User: The target is a DUF503 domain-containing protein from Chloroflexota, with the sequence MHIGACTLTLNIHSSRSLKDKRQILRSITDRLKHRFNVSVSEVDNNNSWTTATLGIVCVSNDKQFTNELISRAINFVNSDRLPIEILDTSTDIISGSN
The starting binder is a nanobody, with the sequence QVQLQESGGGLVQAGGSLRLSCAASGRTSGLNFMGWFRQAPGKEREFVTAINADGGYTNYADSVKGRFTISRDNAKNTAYLQMNSLKPEDTAVYYCAGLQFNPDNPSKVDIYWGQGTQVTVSS

Modelled complex:
């Protein structure tokens, strides 16, 4: 079994309020959930209008599939036409294939 | 720290049902993901099913789709696994797992395991 977890720190440079940020994040998270079999949530108590931290999780019995799914999710965020920028990524694969 | 406690395992005849519970306690803030894994003797531990905090993400291993259902009660910090139409090949120790984005450093991920509960399906 393999658990893929990724934390993305985003800059949402077009955002002018917490409401703007939430709308942009909802659009991104909804698109991720519809395109990929992943869990997506905001994982930081950040009050910034322009920064956000997303946690993305997936799990399978296939290590390559898990790695590819996380990579595709990151690439989707990076290729999205929304005015966002990935500032940092942190990825971890947790395996229990004893 | 998060502690996970499984219950509900036992012996059942093929075609029968069991319901497993996994109660989480401790610092459960940031506990995003709960799931069930199983290990049969001489086999690797395998993914069975998982659910995220809001229930919007569920995933099932192909071998259990249509027979097993995961659910979660966030007020009790408890995940449930309803196992129907059980087969002898479902015999294993079932482990609950929880994944937490560390409340103090969300770029770090912690995983917690329960002690396991035995499920035995007789023919």
């Amino acid at each position: 079994m393999h658990i893929g977890a990724c934390t993305l720190t985003l800059n949402i440079h077009s955002s002018r309020s917490l409401k703007d940020k939430r709308q942009i994040l909802r659009s991104i998270t909804d698109r991720l959930k519809h395109r990929f079999n992943v869990s997506v949530s905001e994982v930081d108590n950040n009050n910034s209008w322009t920064t956000a931290t997303l946690g993305i999780v997936c799990v399978s019995n296939d290590k390559q599939f898990t790695n590819e799914l996380i990579s595709r999710a990151i690439n989707f965020v990076n290729s999205d036409r929304l005015p966002i920028e990935i500032l940092d990524t942190s990825t971890d694969i947790i395996s229990g294939s004893n | 720290q998060v502690q996970l406690q499984e219950s509900g395992g036992g012996l059942v005849q093929a075609g029968g049902s069991l319901r497993l519970s996994c109660a989480a306690s401790g610092r459960t803030s940031g506990l995003n993901f709960m799931g069930w894994f199983r290990q049969a003797p001489g086999k690797e531990r395998e993914f069975v099913t998982a659910i995220n905090a809001d229930g919007g993400y569920t995933n099932y291993a192909d071998s259990v789709k249509g027979r097993f259902t995961i659910s979660r009660d966030n007020a009790k910090n408890t995940a449930y696994l309803q196992m129907n139409s059980l087969k002898p090949e479902d015999t294993a120790v079932y482990y609950c797992a929880g994944l937490q984005f560390n409340p103090d450093n969300p770029s770090k991920v912690d995983i917690y395991w329960g002690q396991g509960t035995q499920v035995t399906v007789s023919s």
Structures and outcomes here are computed, not measured: each shift in binding is a structure prediction model's rating of that variant's interface. Each chain is numbered sequentially from its first residue. The first variant carries F101->W, in the binder's CDR3. What does it do?

Advisor: It scores level with the starting design, which stays the running best. F101 packs on the target's V43, G55 and V57, all on strands. W101 keeps those three contacts and adds T7, with a hydrogen bond as well as packing. Both side chains are large and aromatic, which probably explains why the patch accepts either, but the extra contacts bring no predicted gain.

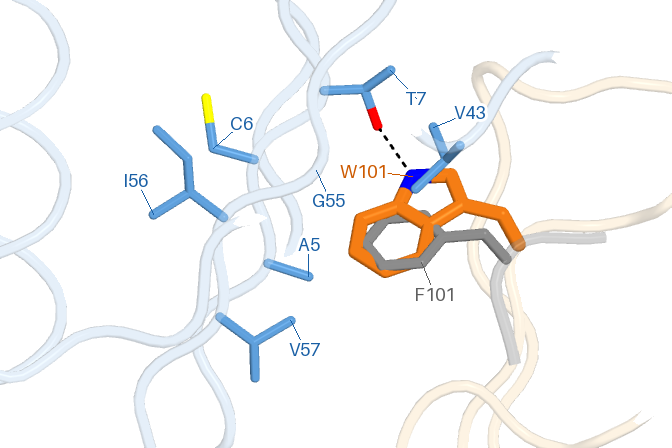
Close-up of F101->W near the target's T7, V43, G55 and V57, with the old side chain in gray, the new one in orange and the target's residues in blue. Each close-up shows one of several predicted models, with close polar atoms joined by dashes; a bond that most other predictions lack is treated as absent in the text.

User: Also in CDR3, what about V109->W?

Advisor: No real change in silico, so the starting design is still the one to beat. V109 only grazes the target's A5 and I94, whereas W109 packs on A5, T7, G55 and V57. Meanwhile the binder's F101 loses G55 and V57 and picks up D44. The likely reading is a trade: the bulky newcomer takes over surface that F101 was already using.

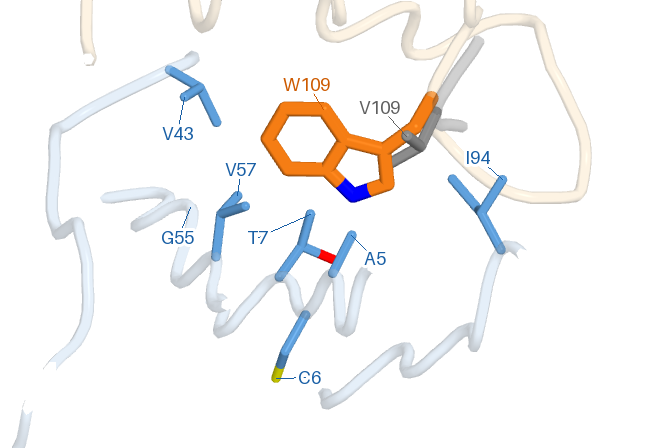
Close-up of V109->W, with the target's A5, T7, G55 and V57 among the residues drawn.

User: And S107->G, which removes a small CDR3 side chain?

Advisor: This one is also about even, and it isn't carried forward. In the starting design, the backbone of S107 hydrogen-bonds to the target's S90. With G107 that bond is no longer seen, leaving only slight contact with T7 and S90. The serine side chain itself made no listed contact, so there was probably little to lose by removing it.

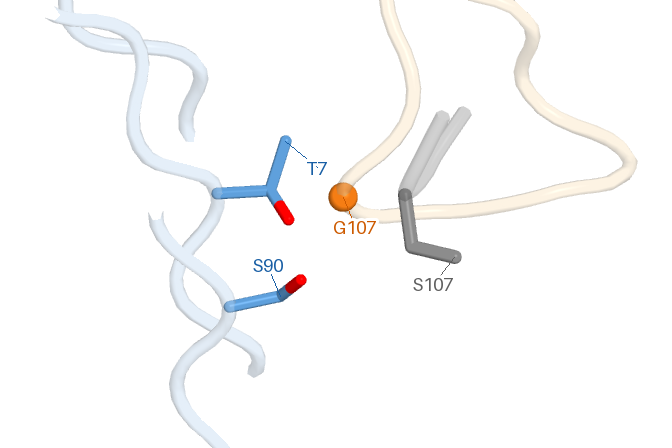
Close-up of S107->G beside the target's T7 and S90.

User: Moving to CDR1, what does F33->Y do?

Advisor: It underperforms the starting design in silico, and the running best is unchanged. F33 packs on V57 and V59, two valines on a target strand. Y33 can't be placed with confidence, so its contacts are unknown. One plausible reason is polarity: tyrosine adds a hydroxyl where the neighbors are greasy.

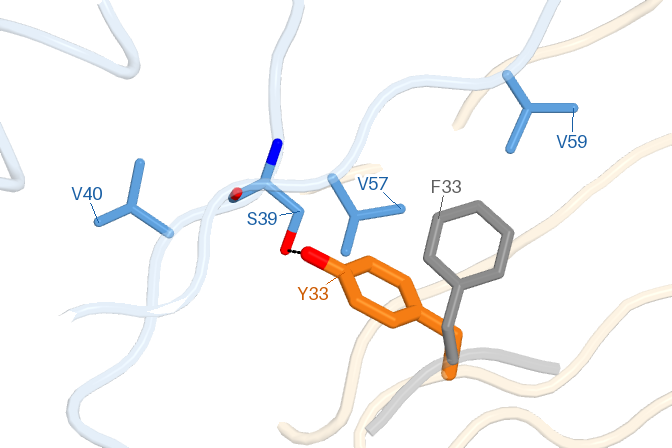
Close-up of F33->Y near the target's V57 and V59.

User: In CDR2, N52 faces the target's S39. How does N52->T fare?

Advisor: It scores below the running best, which stays in place. N52 both hydrogen-bonds to S39 and packs on it, while T52 keeps only the packing. Elsewhere, the binder's Y57 gains a hydrogen bond to N37 and I111 gains packing on I3. With one contact lost and two gained, the contacts don't settle why the prediction falls.

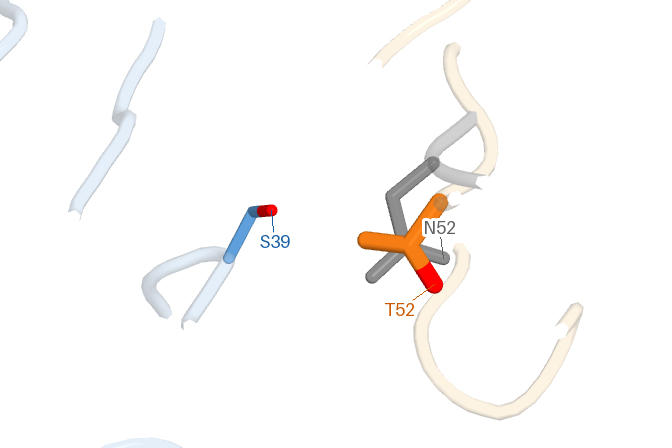
Close-up of N52->T beside the target's S39.

User: The next variant pairs N32->L in CDR1 with Q100->E in CDR3. What happens?

Advisor: The pair is predicted to bind worse, so the starting design holds. N32 hydrogen-bonds to the target's S41. L32 can't do that and packs on V43 instead, and the binder's N52 also loses its hydrogen bond to S39. Position 100 has no steady target contact before or after. Putting a greasy side chain beside serines is a likely cost, but the two substitutions aren't separated here.

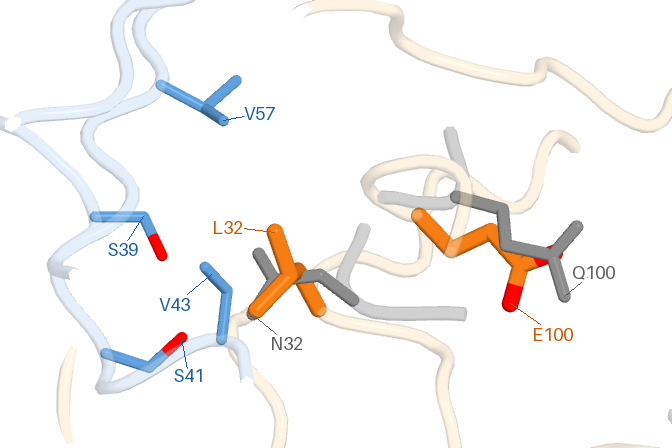
Close-up of N32->L from the variant that also carries Q100->E, with the target's S39, S41 and V43 among the residues drawn.

User: What about I111->F, near the end of CDR3?

Advisor: Its score is essentially that of the starting design, which remains the running best. I111 packs on the target's I94, and F111 packs on both I94 and I3. Both side chains are hydrophobic, which probably explains why the site tolerates the swap. The added contact earns nothing in the prediction.

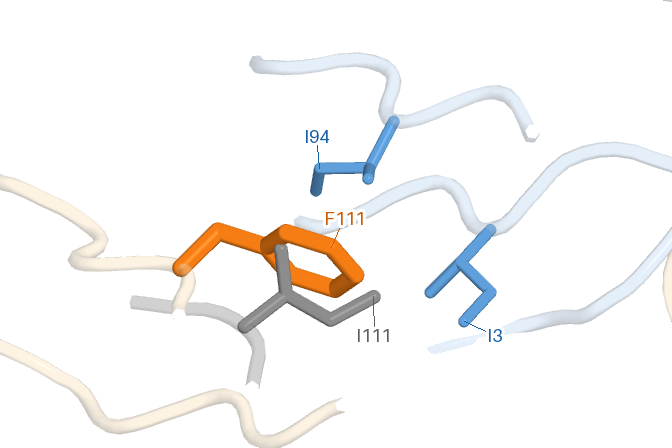
Close-up of I111->F against the target's I3 and I94.

User: Now a double variant of the starting design: F33->Y with F101->L. How does it do?

Advisor: It falls far below the running best and is dropped. Neither Y33 nor L101 can be placed confidently, so the packing of F33 on V57 and V59, and of F101 on V43, G55 and V57, can no longer be relied on. F33->Y alone is also worse, but the drop is larger here. That suggests leucine does harm at 101, at least alongside Y33, perhaps because it lacks an aromatic ring.

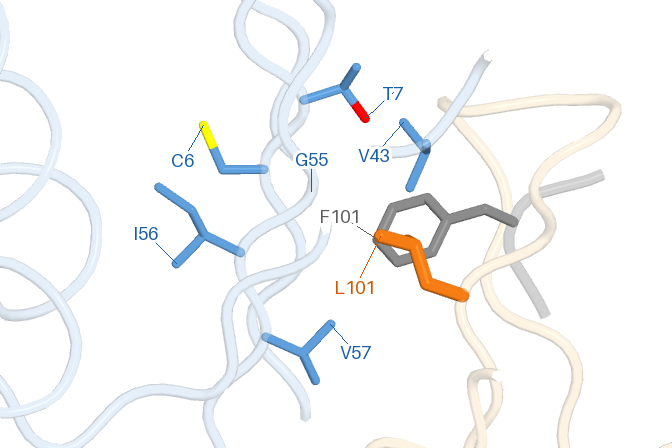
Close-up of F101->L from the variant that also carries F33->Y, with the target's V43, G55 and V57 among the residues drawn.

User: Position 33 again, this time F33->I. What is the result?

Advisor: This variant far outscores the starting design and becomes the running best. I33 still packs on V57 but gives up V59, while the binder's I111 gains packing on I3. A compact, wholly nonpolar side chain probably suits this valine-lined spot. Even so, one contact lost and one gained don't account for so large a predicted gain.

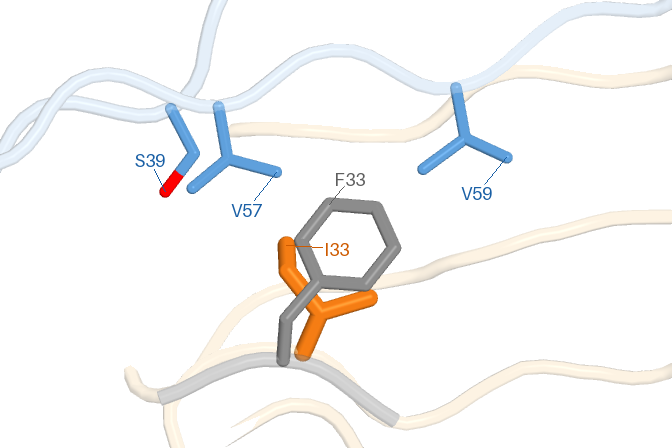
Close-up of F33->I near the target's V57 and V59.

User: With I33 in place, what does Y57->F do in CDR2?

Advisor: It scores worse, so the design with I33 stays on top. Y57 packs on the target's N37, V38 and S39, and its side chain hydrogen-bonds to the backbone of V59. F57 keeps the packing and touches V59, but it has no hydroxyl to make that bond. The binder's N59 loses its own hydrogen bond to the V59 backbone too. Lost polar contacts are the likely cause.

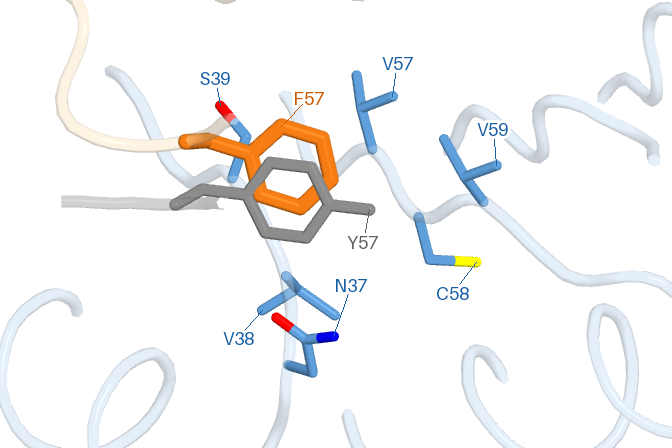
Close-up of Y57->F along the target's N37, V38, S39 and V59.

User: Next come N32->Q in CDR1 and P103->L in CDR3, together. Any effect?

Advisor: Nothing clear: the pair roughly ties with the running best and isn't kept. In the current model N32 hydrogen-bonds to both S39 and S41, and Q32 keeps only the bond to S41. Position 103 has no steady target contact either way. F101 gains T7, while P106 loses V43 and V109 loses A5. Glutamine carries the same amide group as asparagine, which may be why the swap is tolerated.

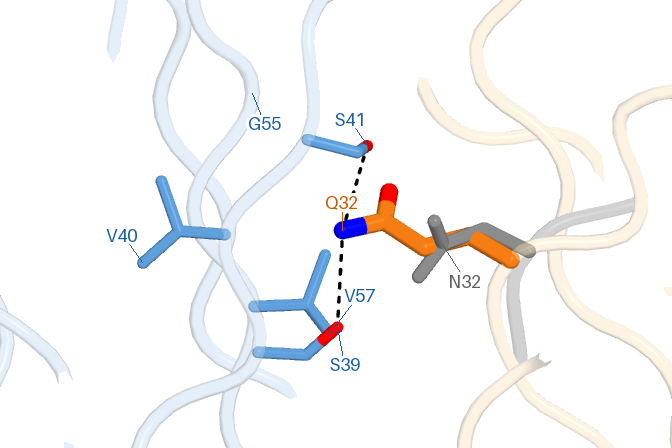
Close-up of N32->Q from the variant that also carries P103->L, with the target's S39 and S41 among the residues drawn.

User: And N32->L combined with S107->A?

Advisor: That variant underperforms in silico, and the running best stands. L32 gives up the hydrogen bonds to S39 and S41 and only grazes S41. A107 touches the target as lightly as S107 did. The lost polar contacts at 32 are the likelier problem, in line with the earlier N32->L variant, although both carry a second substitution.

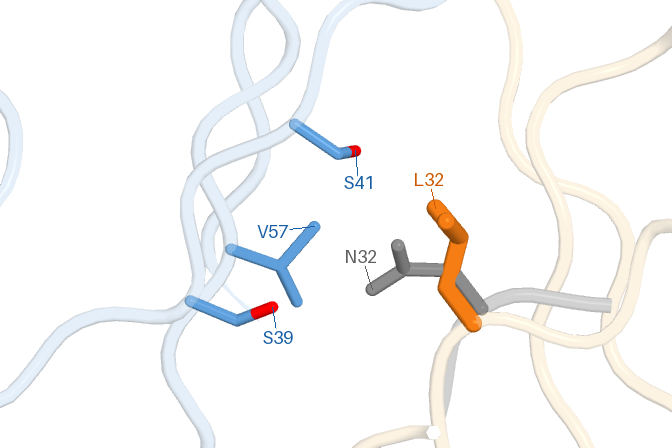
Close-up of N32->L from the variant that also carries S107->A, near the target's S39 and S41.

User: What if N32->Q is paired with N52->S instead?

Advisor: This pair scores above the running best and replaces it. Q32 hydrogen-bonds to S39 and to the backbone of G55, and packs on S41. S52 gives up N52's hydrogen bond to S39 and barely reaches it. I33 gains S39, and F101 gains A5 and C6. Glutamine's longer polar side chain may be helping, but the variant doesn't show how much either substitution contributes.

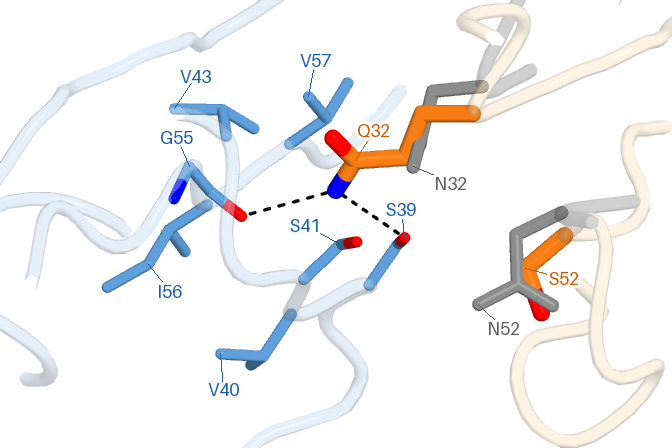
Close-up of N32->Q and N52->S, with the target's S39, S41 and G55 among the residues drawn.

User: From that new design, what do Q32->Y and I33->Y do together?

Advisor: They send the prediction far below the running best, which is kept. Neither tyrosine has a confident position, so Q32's hydrogen bonds to S39 and G55 and I33's packing on S39 and V57 can't be counted on. Two bulky aromatic side chains probably fit poorly here. F33->Y was also worse by itself, but this variant can't divide the blame.

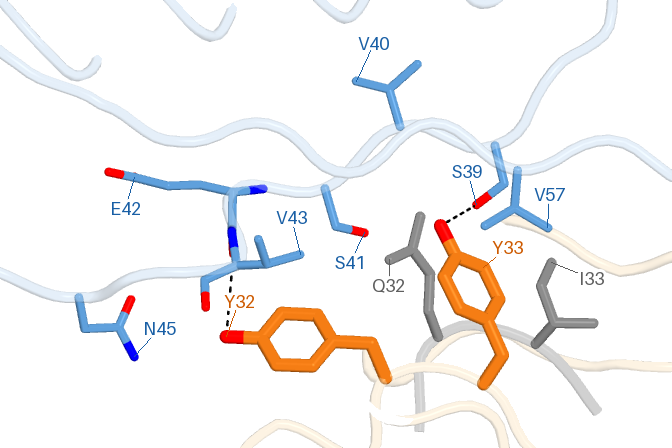
Close-up of Q32->Y and I33->Y, with the target's S39, S41 and V57 among the residues drawn.

User: Back to CDR3, with V109->L. How does that compare?

Advisor: It outperforms the running best in silico and takes its place. V109 packs on the target's I94, and L109 packs on both I94 and A5. Leucine is slightly larger and just as nonpolar, so the likely benefit is fuller hydrophobic contact.

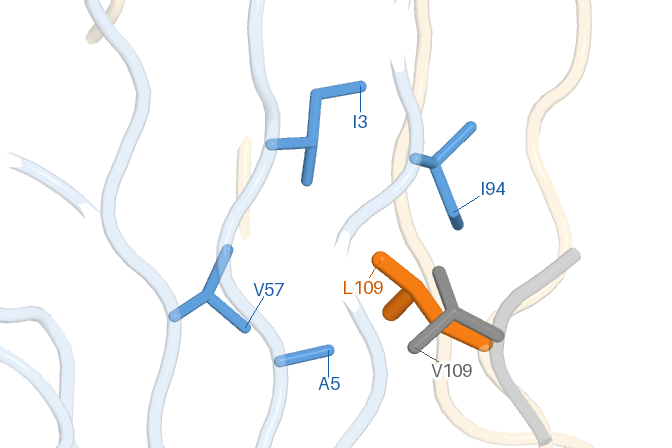
Close-up of V109->L against the target's A5 and I94.

User: Then T58->A in CDR2 with P106->K in CDR3?

Advisor: The score hardly moves, so neither substitution is carried forward. The backbone of residue 58 hydrogen-bonds to N37 with either side chain. P106 packs on D44, while K106 packs on D44 and V43, and L109 gains V57. Lysine's positive charge might be expected to suit D44, but no salt bridge appears and no predicted gain follows.

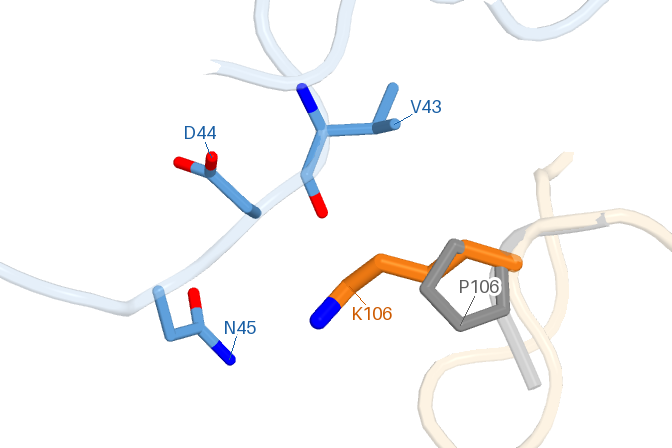
Close-up of P106->K from the variant that also carries T58->A, near the target's V43 and D44.

User: And T58->M alone?

Advisor: Again there is no meaningful difference, and the running best stands. M58 keeps the backbone hydrogen bond to N37. Since the backbone makes that contact, the side chain probably matters little here.

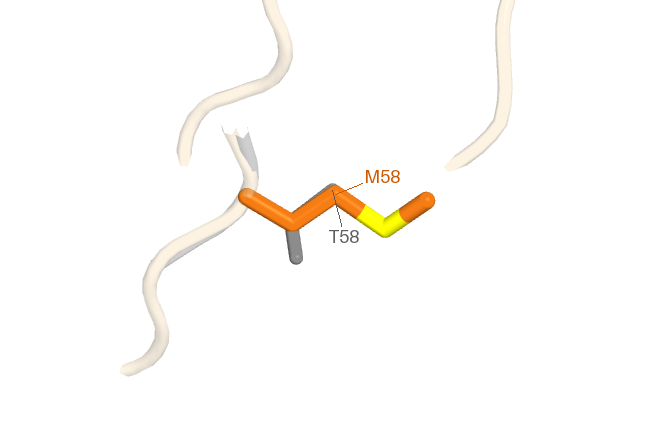
Close-up of T58->M, where no target residue is close enough to be drawn.

User: Which design is best overall, and what does this target want from a binder?

Advisor: The best is the design carrying N32->Q, F33->I, N52->S and V109->L, predicted to bind far better than the start: QVQLQESGGGLVQAGGSLRLSCAASGRTSGLQIMGWFRQAPGKEREFVTAISADGGYTNYADSVKGRFTISRDNAKNTAYLQMNSLKPEDTAVYYCAGLQFNPDNPSKLDIYWGQGTQVTVSS

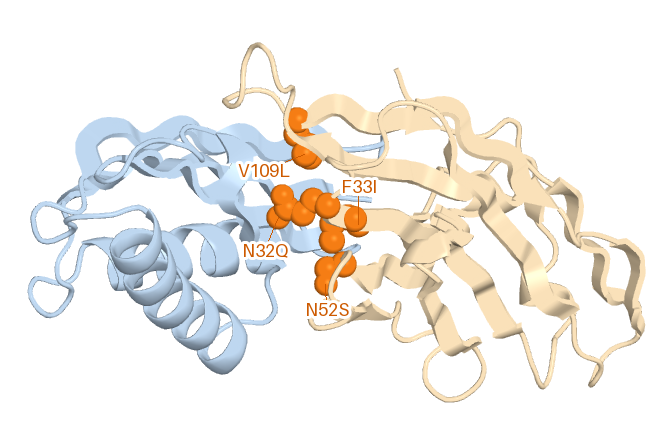
The whole final complex, with the target in pale blue, the binder in pale orange and the side chains that differ from the start as orange spheres.

The predictions favor a greasy center with polar contacts around it. At 33, a compact aliphatic residue suits V57, and tyrosine is best avoided. At 101, a large aromatic fills the patch formed by A5, C6, T7, V43, G55 and V57. Phenylalanine and tryptophan score alike, while leucine looks risky, though it was seen only beside Y33. At 109, leucine suits A5 and I94, and at 111 either isoleucine or phenylalanine serves against I94.

Around that center, position 32 calls for a polar side chain that can hydrogen-bond near S39, S41 and G55. Glutamine is in the best design, and leucine falls short in both pairs that include it. Y57 should keep its hydroxyl for the V59 backbone. Position 52 is less clear: threonine scores worse, while serine appears only in a winning pair. D54 also forms a salt bridge with the target's K33, a contact worth preserving although no variant tests it.

Position 58 leaves the side chain fairly free, because its backbone makes the contact. Finally, more contacts don't guarantee a better prediction: tryptophan at 101 or 109 adds several and gains nothing.